# Designing a minibinder around a histidine on a BolA protein

A histidine sits on a helix of our target, a BolA family transcriptional regulator from Pseudomonadota, with a greasy patch on one side and a beta sheet on the other. Its ring can both pack and hydrogen bond, and our 91-residue helical minibinder starts out using it both ways. All structures and binding outcomes here are computed, not measured.

Target sequence: MSTPVIADMRSALESALAPRSLEIIDDSARHVGHTGARGGGHFRVTLVAEAFRGRSQLERHRLVYAALAPLMSGAVHAVNIIARAPDESV

Starting binder: SEYEKIMKKVKKKLEKVAKKLGLSKEEVEWLKETMEKFEKAEDPKDMARIQINILFLLQNLVEKSDDPNKDKLLDEIEELLEEVDKAAKQQ

A model of the two together, with the target as the first chain:
Amino acid sequence: MSTPVIADMRSALESALAPRSLEIIDDSARHVGHTGARGGGHFRVTLVAEAFRGRSQLERHRLVYAALAPLMSGAVHAVNIIARAPDESV
Amino acid sequence: SEYEKIMKKVKKKLEKVAKKLGLSKEEVEWLKETMEKFEKAEDPKDMARIQINILFLLQNLVEKSDDPNKDKLLDEIEELLEEVDKAAKQQ
């Protein structure tokens, strides 16, 4: 089930980054079969956070991955990240 | 463009990792969709984001592997991430 993993991801990202908006979509269910062969899901994470202001895309990805690190060993396999500062949200 | 040059290197690294470790069906489908998004991207920030997402997948695959050369593969992936970051900062 994707719901417990999404709740864990949301909690971690909210705690670490205090995003103004956060959307997590379980992309694994869109593809044929179950969660990926390597034992984790594929997720799309879209968030807006003040913490991203002035940071490069790489720096933003690293902040997100650091927050999700405990989950990356099992439940989360791949993450498509869209990380915006508040002045970029439109 | 600079991102197109980097993408050729990313694709070569992807092929090397795929040959050594294999890719699941889900990884192949995700990569196909992601490559299509890169081909359609017009904003440099989107180009950078897409390349970084691909490289992070490769990094995770290599880190979880038992490949005897994984430290070298990880160094090579990190070098490409730095190239993307440098290109993005020149915008």

That histidine is the target's His61. Every mutation is in the binder, and each candidate is built on and compared with the parent, the best design so far.

## The central helix and the histidine-rich rim

Q: Binder Glu33 lies near the target's like-charged Asp27, and Phe56 packs on target Leu58, His61 and Tyr65. Glu33 to Ser with Phe56 to Trp would impair recognition. True?

A: True, predicted recognition suffers. Ser33 finds no steady partner, while Trp56 keeps target Tyr65 but trades Leu58 and His61 for Met72, Val79 and Ile81. The larger ring may fit poorly, though either mutation could be responsible.

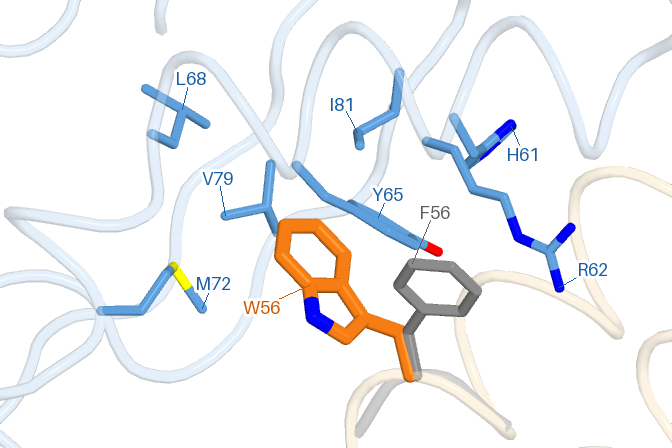
Phe56 to Trp near target His61, Tyr65 and Met72, with the old side chain gray, the new one orange and target residues blue. Throughout, dashed lines are the polar contacts of just the one model drawn; the description keeps to bonds found in a majority of the models.

Q: Binder Glu26 and Glu29 both rest on target His31, Glu29 with a hydrogen bond. How do Glu26 to Asp and Glu29 to Leu alter recognition?

A: Predicted recognition is about unchanged. Asp26 hydrogen bonds to target His42, and Leu29 packs on His31 and His34. One set of contacts seems to replace another of similar worth.

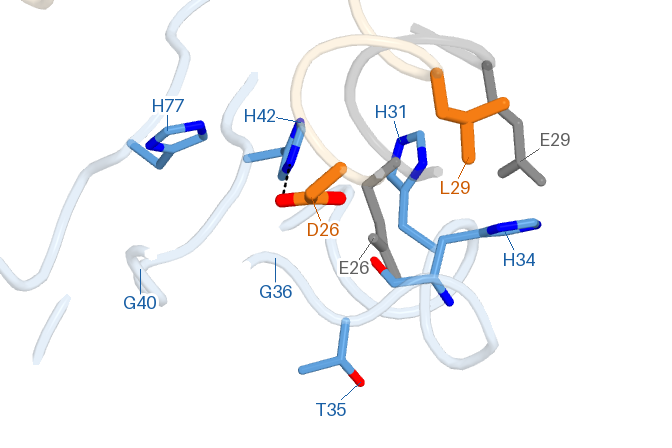
Glu26 to Asp and Glu29 to Leu among target His31, His34 and His42.

Q: Binder Glu26 leans on target His31, Glu27 bonds to Arg38 and His77, Lys37 grazes Asp27's neighbouring sheet at Asn80, and Phe56 sits against the central helix. How do Glu26 to Asp, Glu27 to Ser, Lys37 to Arg and Phe56 to Tyr compare with the parent?

A: They probably match it. Ser27 hydrogen bonds to target His42, Tyr56 packs only on Tyr65, and Asp26 and Arg37 make glancing contact. The binder lets go of target Arg38 at no apparent net cost, so that grip looks dispensable.

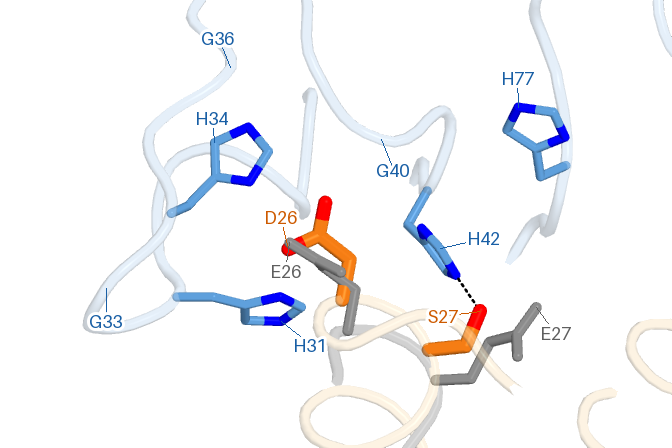
Glu26 to Asp and Glu27 to Ser near target His31, His42 and His77.

Q: Binder Leu21 brushes target Arg38, Gly22 bonds to it through the backbone, Glu33 faces Asp27, and Lys64 hydrogen bonds to Met72's backbone. Is binding impaired by Leu21 to Asn, Gly22 to Glu, Glu33 to Gln and Lys64 to Ile?

A: Yes, predicted binding is impaired. Glu22 keeps the backbone bond, Asn21 and Gln33 have no lasting contacts, and Ile64 leaves target Met72 for Arg38. That lost hydrogen bond may matter, as may replacing a flexible loop glycine.

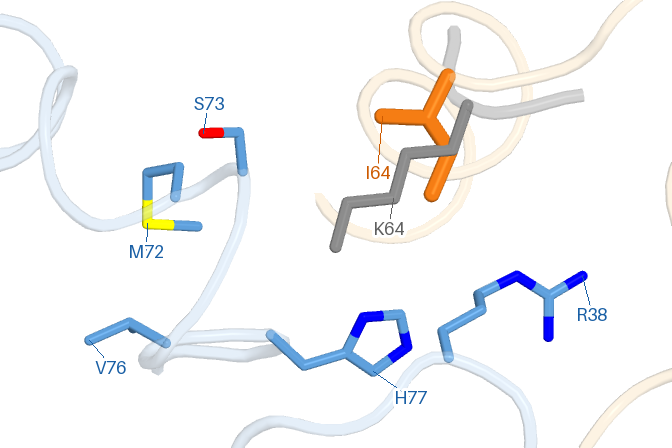
Lys64 to Ile near target Arg38 and Met72.

Q: Binder Trp30 skims target Asp27, His42 and Asn80, Lys45 pairs with Glu88, Ile52 packs on Gln57, Leu58 and His61, and Lys89 grazes Ser56 and Glu59. Sort Trp30 to Phe, Lys45 to Glu, Ile52 to Leu and Lys89 to Gln: stronger, weaker or no change?

A: No real change is predicted. Phe30 packs on target His42 and Ala78, Glu45 loses the salt bridge, and Gln89 stays peripheral. Leu52 keeps all of isoleucine's partners, as suits a similarly sized hydrophobe.

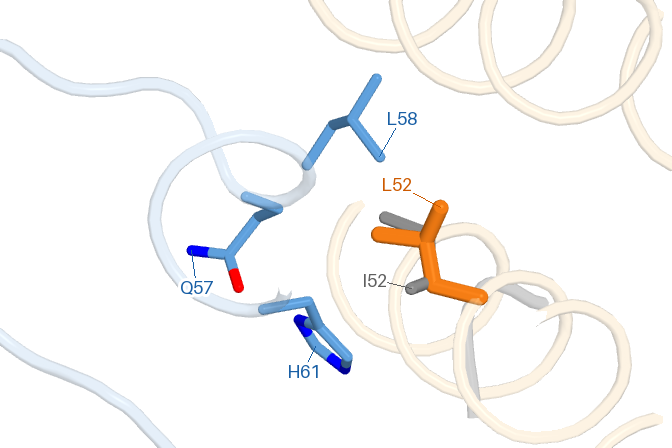
Ile52 to Leu against target Gln57, Leu58 and His61.

## The outer loop and the core

Q: Binder Leu21 and Ser24 lightly touch target Arg38, and Ser24 also brushes Ala37. Leu21 to Val with Ser24 to Thr would impair recognition. True?

A: Not true; modelled recognition stays about steady. Both replacements keep the same faint contacts, probably too marginal to matter.

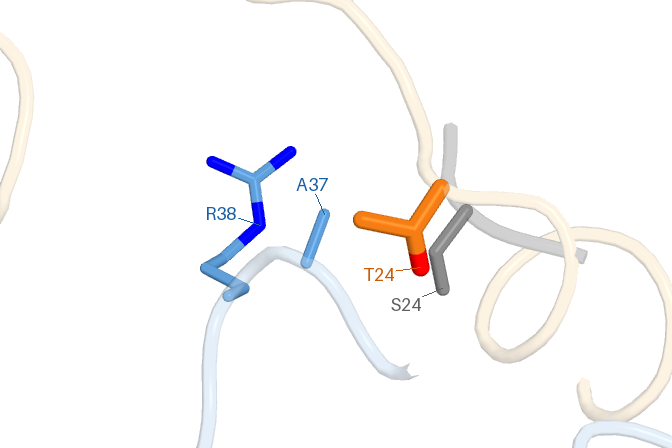
Ser24 to Thr beside target Ala37 and Arg38.

Q: Binder Glu27 bonds to target Arg38 and His77, while Ile52 nestles against Gln57, Leu58 and His61. How do Glu27 to Tyr and Ile52 to Glu alter recognition?

A: Predicted recognition worsens sharply, and no reliable bound arrangement emerges. Burying a charge at position 52 is the likelier culprit, since shedding water is costly for a carboxylate, but the bulky tyrosine may contribute.

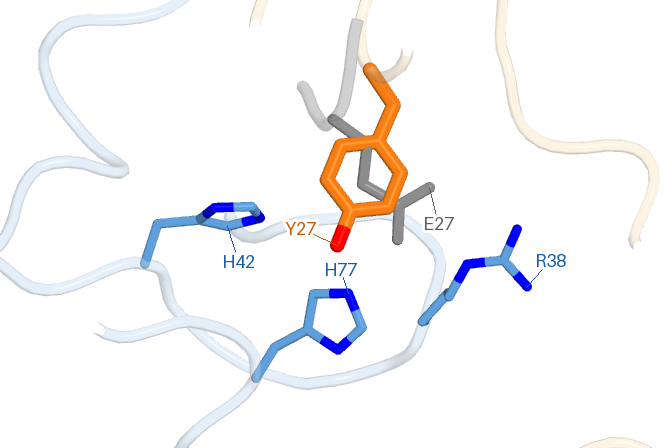
Glu27 to Tyr, overlaid on the parent's pose, near target Arg38, His42 and His77.

Q: Binder Arg49 lies across target His61, Ile81 and Ile82, and Phe56 packs on Leu58, His61 and Tyr65. How do Arg49 to Lys and Phe56 to Trp compare with the parent?

A: They probably underperform it by a wide margin. Lys49 hardly reaches the target, Trp56 again shifts toward target Met72, and binder Lys45 loses its salt bridge. Lysine keeps the charge but lacks arginine's broad, flat tip, which may explain a steeper fall than in the earlier tryptophan candidate.

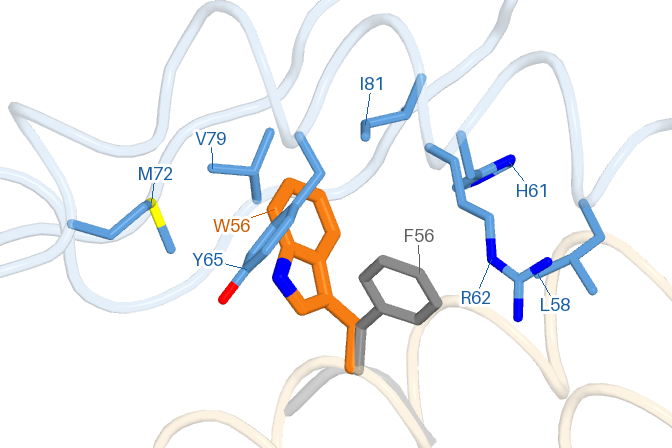
Phe56 to Trp among target Leu58, His61, Tyr65 and Met72.

Q: Binder Leu23 grazes target Arg38, and Lys89 grazes Ser56 and Glu59. Is binding impaired by Leu23 to Val and Lys89 to Arg?

A: No, predicted binding is roughly preserved. Val23 drifts out of contact. Arg89 gains a salt bridge to target Glu59, while binder Lys45 loses its own. Such peripheral ion pairs may count for little because water competes for them.

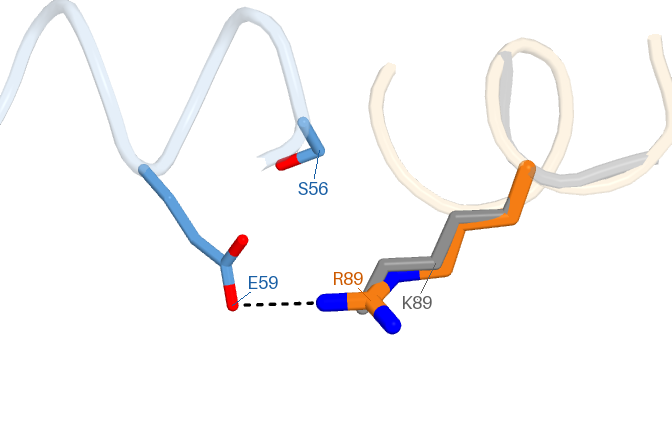
Lys89 to Arg near target Ser56 and Glu59.

## Where helix meets sheet

Q: Binder Glu33 faces target Asp27, and Asn53 hydrogen bonds to His61, Asn80 and the backbone of Ile81. Sort Glu33 to Lys with Asn53 to Asp: stronger, weaker or no change?

A: A much stronger binder is predicted, and this becomes the parent. Asp53 keeps the same network, perhaps reinforced by its charge. Lys33 only brushes target Asp27 but removes the repulsion, and binder Trp30 packs on His42 and Ala78. Neither mutation can take sole credit; earlier candidates that neutralised position 33 fared worse, though they carried other changes.

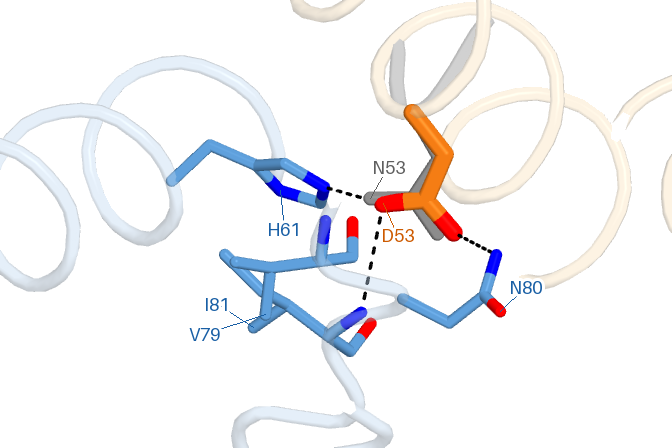
Asn53 to Asp among target His61, Asn80 and Ile81.

Q: Binder Leu21 just reaches target Arg38, and Asn60 hydrogen bonds to His77's backbone. Leu21 to Pro with Asn60 to His would impair recognition. True?

A: Not true; computed recognition holds about level. Pro21 has no steady contact, His60 packs on target Met72, and binder Lys64 loses its bond there. New packing may offset the lost hydrogen bonds.

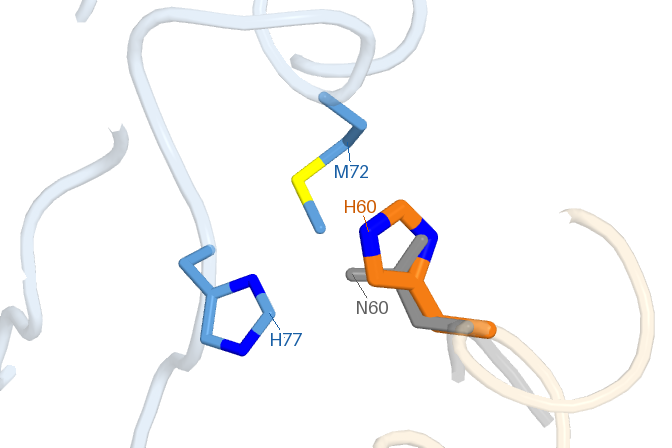
Asn60 to His near target Met72 and His77.

Q: Binder Thr34 skims target Asn80, Ile52 and Phe56 cover Leu58 and His61, and Leu81 also packs on Leu58. How do Thr34 to Ile, Ile52 to Ser, Phe56 to Leu and Leu81 to Phe alter recognition?

A: Predicted recognition falls steeply, leaving no trustworthy pose. The side chains surrounding target Leu58 change together, so blame is uncertain. Still, this is another failure with a polar residue at position 52.

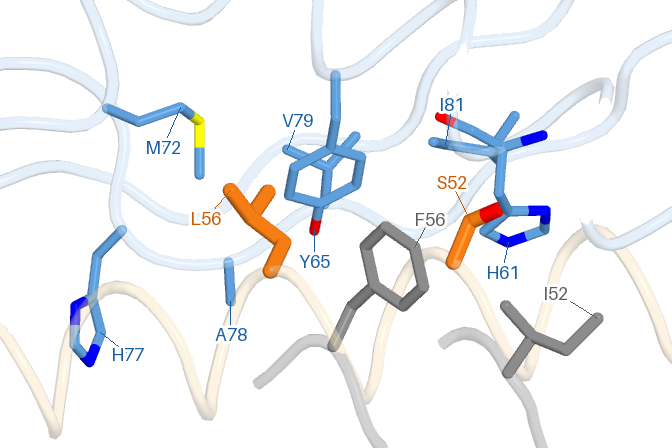
Phe56 to Leu and Ile52 to Ser, overlaid on the parent's pose, near target His61, Tyr65 and Ile81.

Q: Binder Glu27 packs against and bonds to target Arg38 and His77, and Leu81 rests on Leu58. How do Glu27 to Gln and Leu81 to Ile compare with the parent?

A: They probably fall far short, again without a dependable pose. Serine at position 27 was tolerated earlier, so lost charge alone seems an unlikely cause. Isoleucine's branching near the backbone may disturb the binder's helix or its fit on target Leu58, but the contacts cannot settle this.

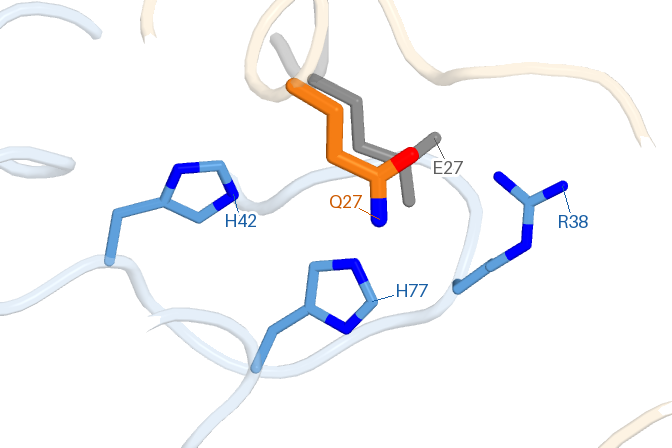
Glu27 to Gln, overlaid on the parent's pose, near target Arg38 and His77.

## The sheet and its bordering loops

Q: Binder Lys37 sits near the target's like-charged Arg44, and Phe56 packs on Leu58, His61, Arg62 and Tyr65. Is binding impaired by Lys37 to Glu and Phe56 to Met?

A: Not at all; predicted binding is enhanced, and this becomes the parent. Glu37 turns repulsion into a salt bridge with target Arg44, although binder Arg49 now lies near that positive charge. Flexible Met56 retains target His61, Arg62 and Tyr65. The charge reversal is an appealing explanation, but it is not tested alone.

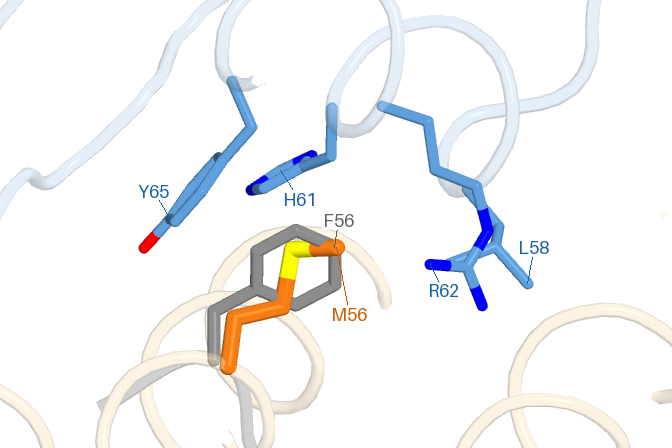
Phe56 to Met against target His61, Arg62 and Tyr65.

Q: Binder Leu57 grazes target Tyr65, His77 and Ala78, and Leu61 grazes His77. Sort Leu57 to His with Leu61 to Val: stronger, weaker or no change?

A: Essentially no change is expected. His57 packs on target His77 and Ala78, Val61 withdraws, and binder Glu27 loses its hydrogen bond to His77. Gains and losses seem to cancel.

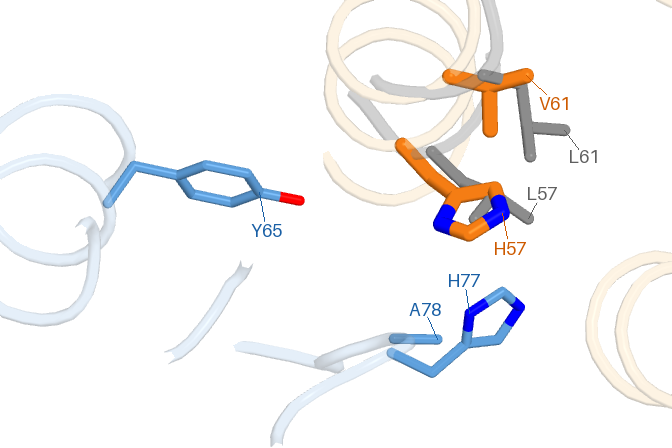
Leu57 to His and Leu61 to Val near target Tyr65, His77 and Ala78.

Q: Binder Glu26 skims target His34, Thr35 and His42, Glu27 hydrogen bonds to His77, Ala48 brushes Gln57, and Ile52 packs on Gln57, Leu58 and His61. Glu26 to Ser, Glu27 to His, Ala48 to Thr and Ile52 to Leu would impair recognition. True?

A: Not true; predicted recognition improves, and all four are kept. Ser26 hydrogen bonds to target His42 and His77, while His27 packs on His77 and bonds to its backbone. Thr48 packs on target Gln57, Leu52 keeps its partners, and binder Trp30 reaches Val79. A small serine may let this helix settle closer, though credit stays with the group.

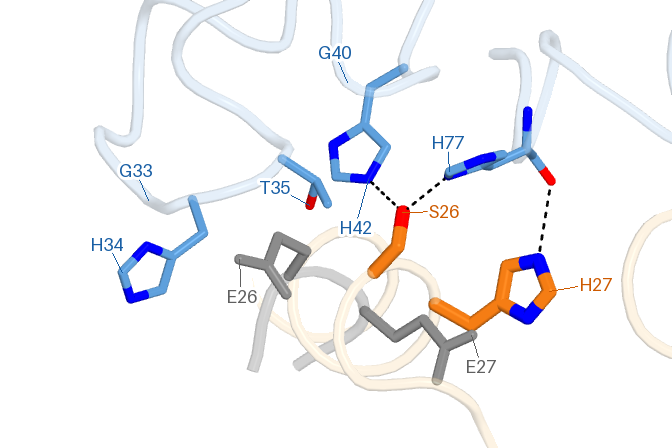
Glu26 to Ser and Glu27 to His beside target His42 and His77.

## What this target wants

That last candidate is the overall best, predicted to bind far better than the start, with a confidently modelled interface.

Final binder: SEYEKIMKKVKKKLEKVAKKLGLSKSHVEWLKKTMEEFEKAEDPKDMTRIQLDILMLLQNLVEKSDDPNKDKLLDEIEELLEEVDKAAKQQ

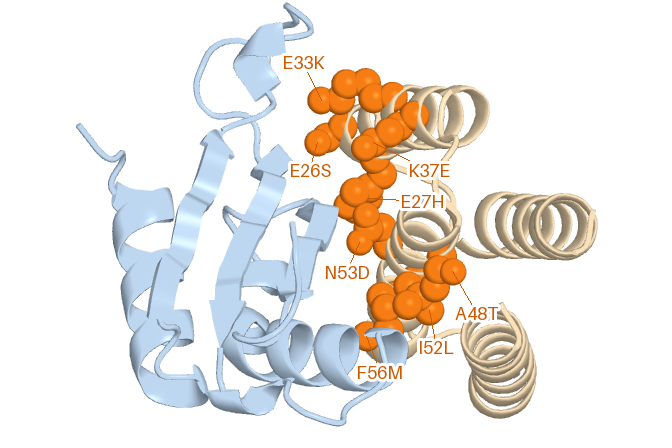
The final complex, with the target pale blue, the binder pale orange and side chains that differ from the start as orange spheres.

Around the target's Leu58 and His61, the predictions favor isoleucine or leucine at binder position 52, methionine at 56 and the original Leu81. Binder Asp53 ties target His61 to the sheet at Asn80 and Ile81, with Arg49 packing alongside.

Across the sheet, they favor binder Trp30 lying on target His42 through Asn80, and the hydrogen-bonding Ser26 and His27 at target His77. Charges should complement their neighbours: binder Lys33 near target Asp27, and Glu37 opposite Arg44. Binder Lys64, Glu78 and Asp85 hold the edges at target Met72, Arg62 and Ser56.

Avoid polar residues at binder position 52, tryptophan at 56, lysine at 49 and replacements for Leu81, remembering that each was judged alongside other mutations. Adjusting glancing contacts at the outer loop or the binder's tail brings no predicted gain.